# Reading a phosphatase surface through changes to a minibinder

The binder covers a mostly helical patch on a eukaryotic serine/threonine-protein phosphatase, where leucines, valines and aromatic rings lie among charged side chains and short loops.

Target sequence: MGSAREILVEESNVQRVDSPVTVCGDIHGQFYDLKELFRVGGDVPETNYLFMGDFVDRGFYSVETFLLLLALKVRYPDRITLIRGNHESRQITQVYGFYDECLRKYGSVTVWRYCTEIFDYLSLSAIIDGKIFCVHGGLSPSIQTLDQIRTIDRKQEVPHDGPMCDLLWSDPEDTTGWGVSPRGAGYLFGSDVVAQFNAANDIDMICRAHQLVMEGYKWHFNETVLTVWSAPNYCYRCGNVAAILELDEHLQKDFIIFEAAPQETRGIPSKKPVADYFL

Starting 64-residue minibinder: MLDEAEEIALLFRALFGITEDEAEELKKEIEEYRKKFPEETKEYKKEYKDFSEDFETILEILKQ

Predicted complex (target, then binder):
Amino acid sequence: MGSAREILVEESNVQRVDSPVTVCGDIHGQFYDLKELFRVGGDVPETNYLFMGDFVDRGFYSVETFLLLLALKVRYPDRITLIRGNHESRQITQVYGFYDECLRKYGSVTVWRYCTEIFDYLSLSAIIDGKIFCVHGGLSPSIQTLDQIRTIDRKQEVPHDGPMCDLLWSDPEDTTGWGVSPRGAGYLFGSDVVAQFNAANDIDMICRAHQLVMEGYKWHFNETVLTVWSAPNYCYRCGNVAAILELDEHLQKDFIIFEAAPQETRGIPSKKPVADYFL
Amino acid sequence: MLDEAEEIALLFRALFGITEDEAEELKKEIEEYRKKFPEETKEYKKEYKDFSEDFETILEILKQ
């Protein structure tokens, strides 16, 4: 049986995924909500899954969450795809919870080091049936084609700027062209940028995560960009629902909406994480 | 019934491909932490009942 690194190192920066597939957004260490996700979406390997990053930080069960997803990947490498979010970063995890969780539970950085070394091997994006481009954040002014993504050396910490950073940090916005991102990393990208990218790459739409959506999912730009959010009651306080996107063999879409699992909030501290929309 | 340090060591060996010696070092490190900080261990053991079932489930995935 190969290790996680041995499996992930062979995968592409734009990983091919075949329909049918269920697409999931941010999880953020909400382990019992992830178990609820599998209850409503089906178990691996019977259901094929694509997770679009942000497995860790904010929630209190990031270790359990990441280890479950890695175990499924190691056991069923052809039935689950994991791409990197902006939170799969040594720098970000030192601020938003995962590092502190590892220290509290295990007393040293060793667990955190093993986990964060794997982050660098995660694919940056996926392409479903050649038609749906999946990325955690969005587009980059340095990237016009999928082949340019394939040239990135991904095996590194998330850079502070540049094409790799932009893929993980960018957001759609009602603007023309590109705008300065209030996140301090990546860009805001408009519908014209999306139309040009889709035409150049012969794709129908972009699917991404990265932004909290109260209804669990949100369409942008006349249904050419989709945001999927899969952490219900985010940070144990937002009260949102979560969604996953089921795609059949013809790429017809069905959303499953689910709510927080009762077990997720049992025994958590009274002081809850801060829901920072910019990170 | 494995203790949690042994469960983590087995899991990390399978997932991260670390050597048996590295897994034993991780196990010892966790065990020494548990001894040195008994207050933290007491609080963690209140939570461990739930975590033990979760880690056993994860280990079972890998043993299929």
């Amino acid at each position: 049986m190969g290790s996680a690194r041995e499996i992930l190192v062979e995968e592409s920066n734009v990983q091919r995924v075949d329909s049918p597939v269920t697409v999931c957004g941010d999880i953020h260490g909400q382990f019992y909500d992830l178990k609820e996700l599998f209850r409503v979406g089906g178990d691996v390997p019977e259901t094929n899954y694509l997770f679009m990053g942000d497995f860790v930080d904010r929630g209190f069960y990031s270790v359990e969450t990441f280890l479950l997803l890695l175990a499924l990947k190691v056991r069923y490498p052809d039935r689950i795809t994991l791409i990197r979010g902006n939170h799969e970063s040594r720098q970000i995890t030192q601020v938003y919870g995962f590092y502190d969780e590892c220290l509290r539970k295990y007393g040293s950085v060793t667990v955190w080091r093993y986990c964060t070394e794997i982050f660098d091997y995660l694919s940056l994006s996926a392409i479903i049936d050649g038609k749906i481009f999946c990325v955690h954040g969005g587009l980059s002014p340095s990237i016009q084609t999928l082949d340019q993504i394939r040239t990135i050396d991904r095996k590194q910490e998330v850079p502070h700027d540049g094409p790799m950073c932009d893929l993980l940090w960018s957001d759609p916005e009602d603007t023309t062209g590109w705008g300065v991102s209030p996140r301090g990393a990546g860009y805001l990208f408009g519908s014209d940028v999306v139309a040009q990218f889709n035409a150049a790459n012969d794709i129908d739409m972009i699917c991404r995560a990265h932004q909290l959506v109260m209804e669990g999912y949100k369409w942008h730009f006349n249904e050419t960009v989709l945001t999927v959010w899969s952490a219900p009651n985010y940070c144990y306080r937002c009260g949102n629902v979560a969604a996953i996107l089921e795609l059949d063999e013809h790429l017809q879409k069905d959303f499953i909406i689910f709510e927080a699992a009762p077990q997720e909030t049992r025994g958590i501290p009274s002081k809850k994480p801060v829901a920072d929309y910019f990170l | 019934m494995l203790d949690e340090a042994e469960e983590i060591a087995l899991l990390f060996r399978a997932l991260f491909g670390i050597t048996e010696d590295e897994a034993e070092e991780l196990k010892k490190e966790i065990e020494e932490y548990r001894k040195k900080f008994p207050e933290e261990t007491k609080e963690y053991k209140k939570e461990y009942k739930d975590f033990s079932e979760d880690f056993e489930t994860i280990l079972e995935i890998l043993k299929q």

All structures here are computed, and every verdict on binding comes from a prediction about the interface, not from a measurement. Each variant is compared with the parent sequence, the best design up to that point. Substitutions are always in the binder.

## 1. L11->F and R34->M

What happens with L11->F in helix 1 and R34->M in helix 2? The calculation disfavors the pair. F11 adds target A71 to leucine's contact with target L67, but methionine cannot make arginine's hydrogen bond to the target K105 backbone. The salt bridge from binder E47 to target R104 also disappears. These polar losses may outweigh the extra packing.

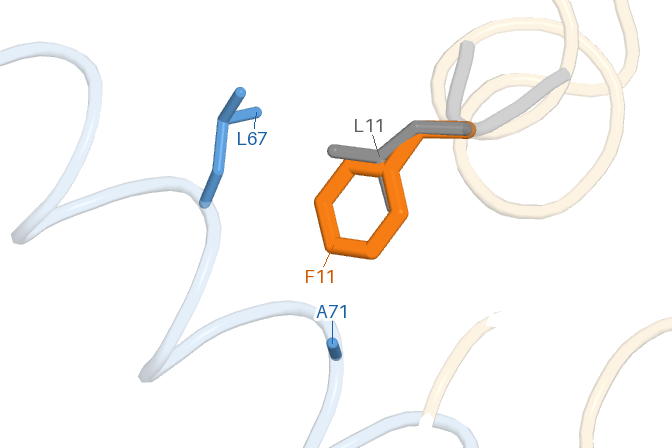
L11->F beside target L67 and A71, with the old side chain gray, the new one orange and target residues blue. Only one of the repeated predictions is pictured each time, with dashes for its possible hydrogen bonds; the text goes by what most predictions agree on, which may be fewer bonds.

## 2. I8->L and Y48->H

How do I8->L in helix 1 and Y48->H in helix 3 fare? They are favored, and this variant becomes the parent sequence. Position 8 rests against target Y106 either way. Y48 has no stable contact, whereas H48 meets target Y61, taking over from binder F51. The smaller ring may fit better, though neither substitution is tested alone.

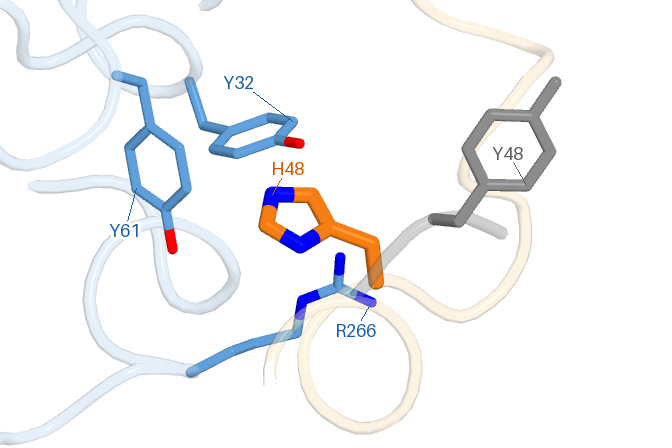
Y48->H near target Y32, Y61 and R266, with the old binder laid onto the new pose.

## 3. Y33->Q and Q64->A

What follows from Y33->Q in helix 2 and Q64->A at the binder's tail? This variant is disfavored. Y33 lies across target R104, Y106 and G107 and hydrogen-bonds to the R104 backbone, while glutamine keeps only G107. A64 gains a backbone hydrogen bond to target R75, so the missing ring is the likelier cost.

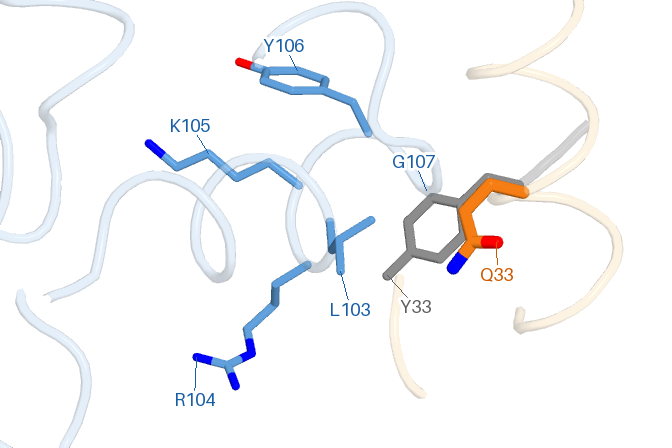
Y33->Q beside target L103 through G107.

## 4. D3->S and Y33->F

And D3->S near the N-terminus, together with Y33->F? The calculation has no real preference, so the parent sequence stays. Neither residue at position 3 holds on to the target. F33 gives up the hydrogen bond but covers target R104 through G107, suggesting that the ring matters more than its hydroxyl.

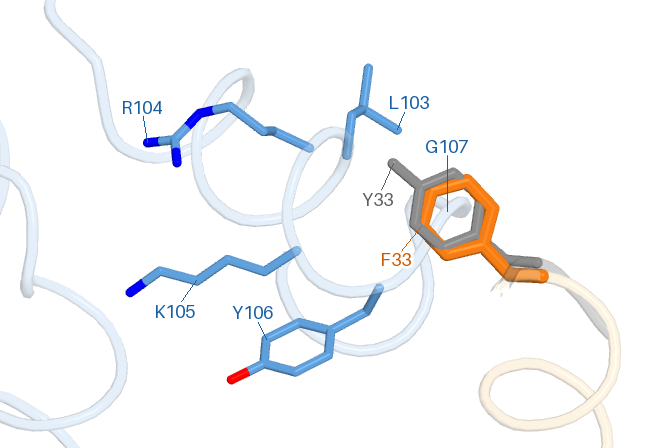
Y33->F beside target L103 through G107.

## 5. L11->I and D54->S

Where do L11->I and, in helix 4, D54->S leave the design? About level with the parent sequence. Position 11 only grazes target L67 in both. Serine keeps contact with target F31 but loses aspartate's hydrogen bond to target Y32 and salt bridge to target K35. It also removes a negative charge near target E64, which may compensate.

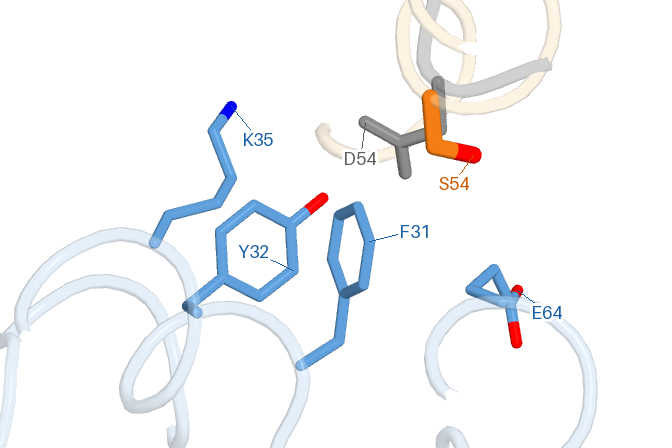
D54->S among target F31, Y32, K35 and E64.

## 6. L15->W and Y33->D

What does the calculation make of L15->W in helix 1 with Y33->D? It strongly disfavors them. L15 sits among target L67, L70, A71 and V74, but the variant cannot be placed reliably, so its contacts are unknown. Tryptophan may crowd that site, and aspartate offers no ring for the target loop at 104–107. Either could be responsible.

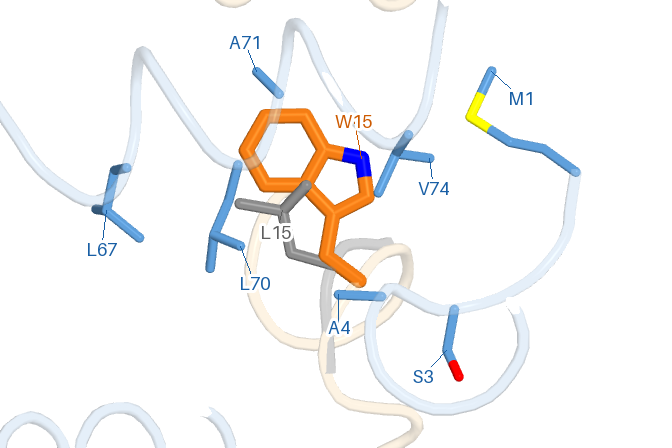
L15->W with target A4, L67, L70, A71 and V74.

## 7. F51->S

What about F51->S, alone in helix 4? It is favored and joins the parent sequence. The phenylalanine has no lasting contact, while serine sits against target E64 and hydrogen-bonds to it. A small hydroxyl probably suits this carboxylate better than a bulky nonpolar ring. Nearby, binder H48 gains contact with target F60.

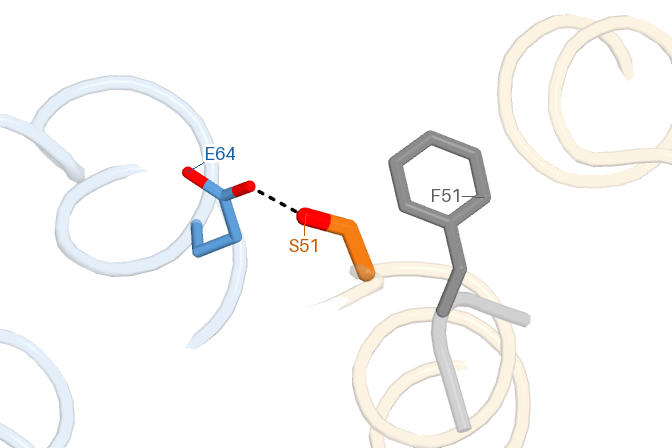
F51->S beside target E64.

## 8. L15->I and Y33->F

How does L15->I combine with Y33->F? The result is essentially unchanged, and neither is kept. I15 retains the backbone hydrogen bond to target A4 and the packing on target L67, L70 and A71, losing V74. F33 still covers target Y106 and G107. Both sites seem to tolerate similar size and chemistry.

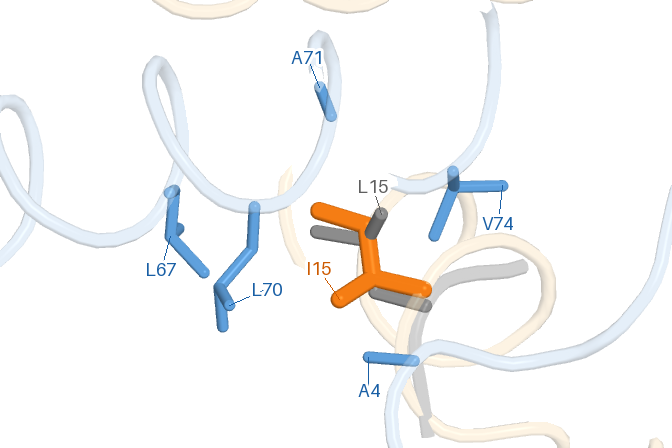
L15->I among target A4, L67, L70, A71 and V74.

## 9. I30->P and F55->Y

What comes of I30->P in helix 2 and F55->Y in helix 4? The calculation prefers the parent sequence. P30 still touches target Y106, and Y55 adds a hydrogen bond to it while leaving target V63. However, binder Y33 and R34 lose their hydrogen bonds to the target backbone. Proline, which lacks an amide hydrogen, may distort their helix, although its effect is not isolated.

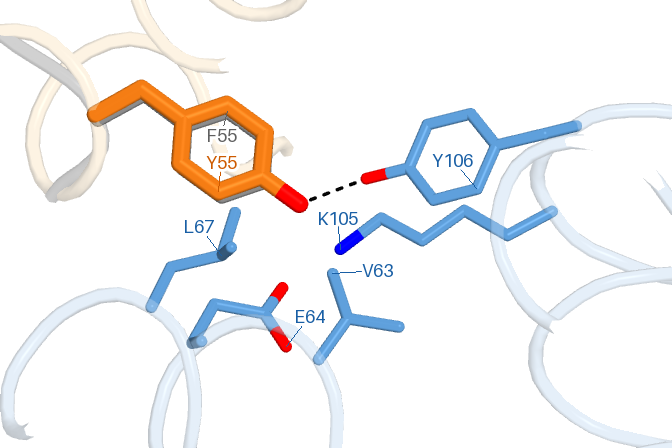
F55->Y near target V63, E64 and Y106.

## 10. E43->I

Does E43->I in helix 3 matter? Hardly: it is neither favored nor disfavored, and is left behind. Both side chains merely brush target R104, so there is probably little here for a charge or a hydrophobic group to contribute.

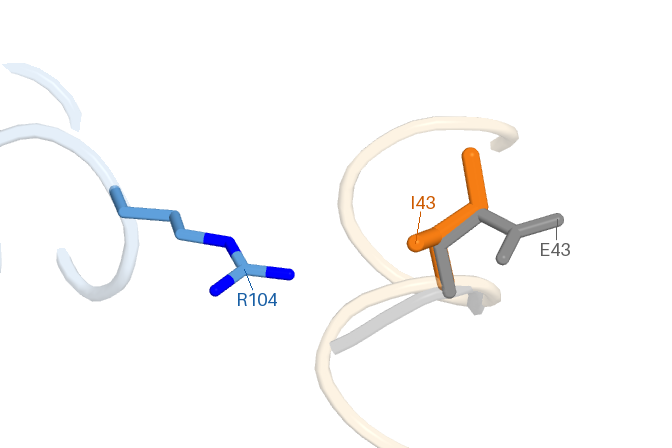
E43->I near target R104.

## 11. R34->H and H48->F

How do R34->H and H48->F compare with the parent sequence? They come out about even and are not adopted. Histidine preserves the hydrogen bond to the target K105 backbone, as methionine cannot. F48 keeps target F60 and Y61 but loses target P269. The main interactions survive, which may explain the tie.

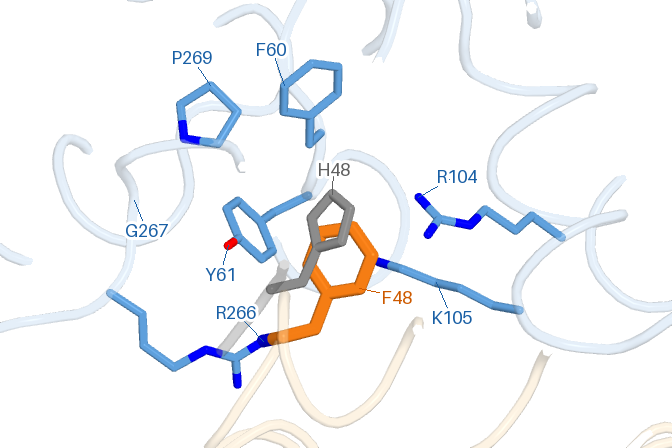
H48->F near target F60, Y61 and P269.

## 12. H48->F

And H48->F by itself? The calculation is again indifferent, so histidine stays. Phenylalanine matches its contacts with target F60, Y61 and P269 and adds target R104. Histidine's nitrogens appear dispensable, although tyrosine's earlier lack of stable contact cautions against assuming that any ring will do.

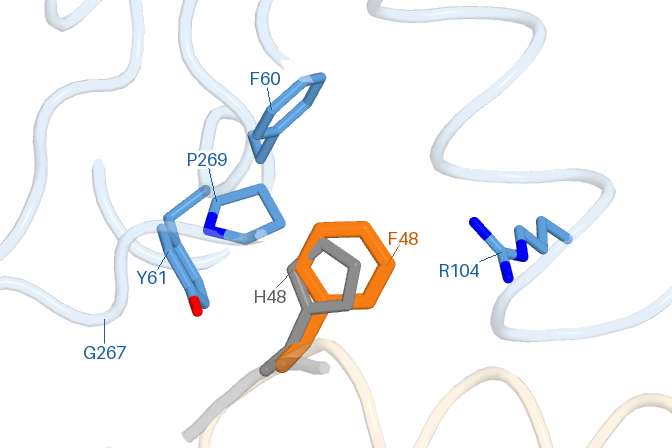
H48->F with target F60, Y61, R104 and P269.

## 13. G17->A and I58->F

What is the effect of G17->A in the first connecting loop and I58->F in helix 4? The variant ties with the parent sequence, which stands. Position 17 skims target S3 either way. F58 extends isoleucine's packing on target L67 and L68 to F31 and E64, but binder L15 loses target L67. The larger ring may simply redistribute the packing.

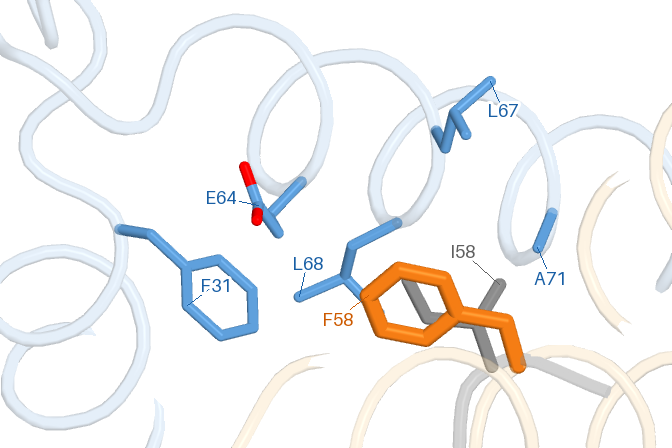
I58->F among target F31, E64, L67 and L68.

## 14. L11->T and S51->K

How are L11->T and S51->K received? The calculation disfavors them. Position 11 remains at the fringe of target L67. Lysine loses serine's hydrogen bond to target E64 and, despite its opposite charge, forms no salt bridge, only grazing target Y61. It may be too long, although threonine could also weaken helix 1.

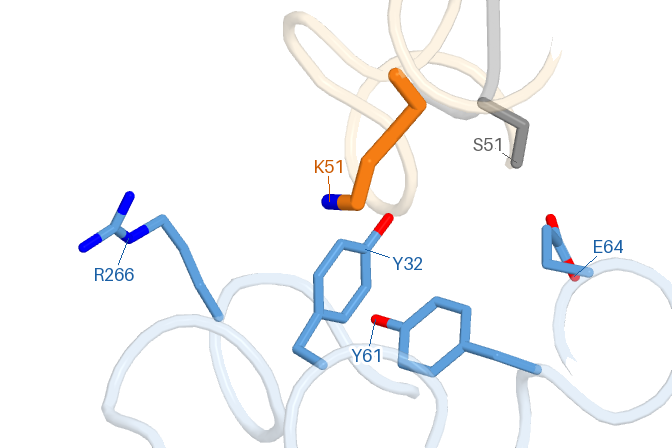
S51->K near target Y61 and E64.

## 15. D3->T and K49->G

What of D3->T with K49->G, in the loop between helices 3 and 4? The pair is favored and forms the new parent sequence. Position 3 stays clear of the target. K49 touches target Y32 and hydrogen-bonds through its backbone to target Y61. G49 only brushes target R266, and binder H48 now makes the backbone bond to Y61. Glycine may ease the turn, but the contacts do not settle which substitution helps.

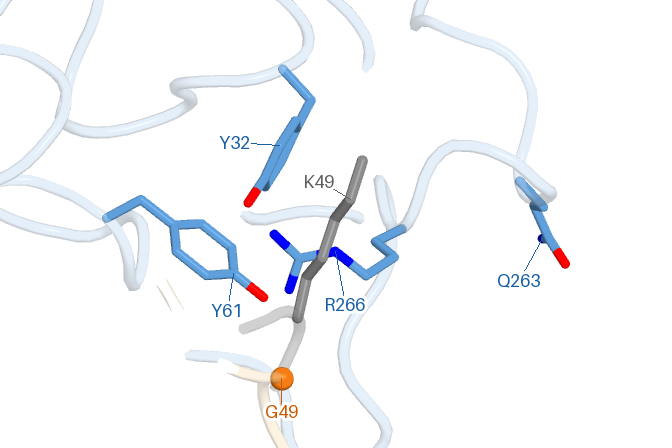
K49->G near target Y32, Y61 and R266.

## 16. A14->N

Does A14->N in helix 1 change anything? The calculation rates it about the same, so alanine remains. A14 lightly touches target G2 and S3, and asparagine only S3, with no new hydrogen bond. This position appears peripheral.

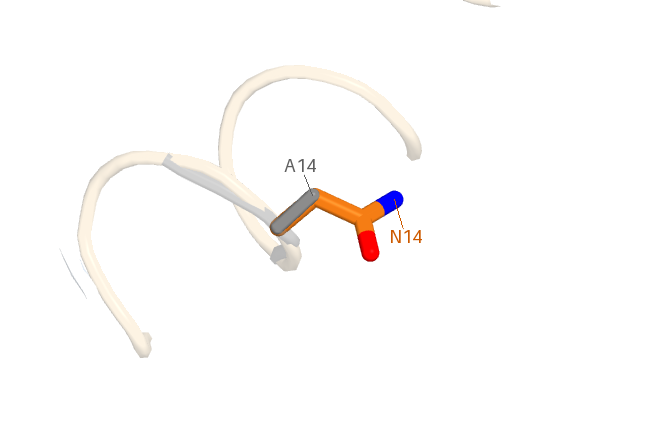
A14->N, with no target residue close enough to be drawn.

## The resulting design

The best design is variant 15, carrying D3->T, I8->L, Y48->H, K49->G and F51->S. The calculation strongly favors it over the start and is confident in its interface.

Final sequence: MLTEAEELALLFRALFGITEDEAEELKKEIEEYRKKFPEETKEYKKEHGDSSEDFETILEILKQ

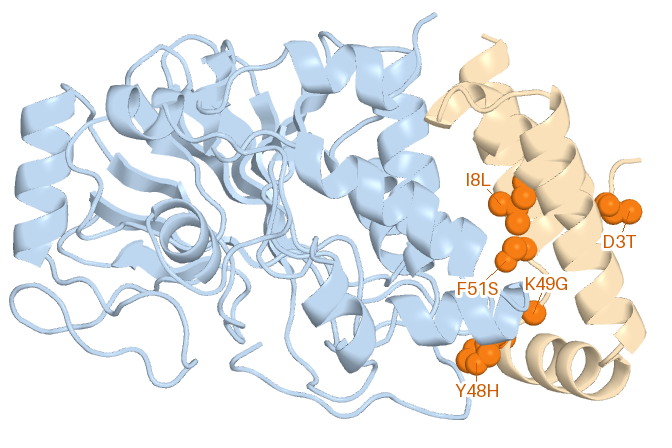
The final complex, with the target pale blue, the binder pale orange and side chains that differ from the start as orange spheres.

## What this target wants

The predictions favor a hydrophobic center. Binder F12, L15 and F16 cover target L67, L70 and Y114, while I58, I61 and L62 cover target L68, A71 and V74. Leucine or isoleucine suits position 15, and isoleucine or phenylalanine suits 58.

Around that center, they favor an aromatic ring at binder 33 and a hydrogen-bond donor at 34 for the target loop at 104–107. Histidine or phenylalanine at 48 fits against target F60 and Y61, and a small serine at 51 pairs with target E64. Glycine at 49 belongs to a favored pair of substitutions.

The likely things to avoid, each seen only alongside another substitution, are tryptophan at 15, proline at 30, glutamine or aspartate at 33, methionine at 34 and lysine at 51. Extra contacts alone do not ensure stronger predicted binding.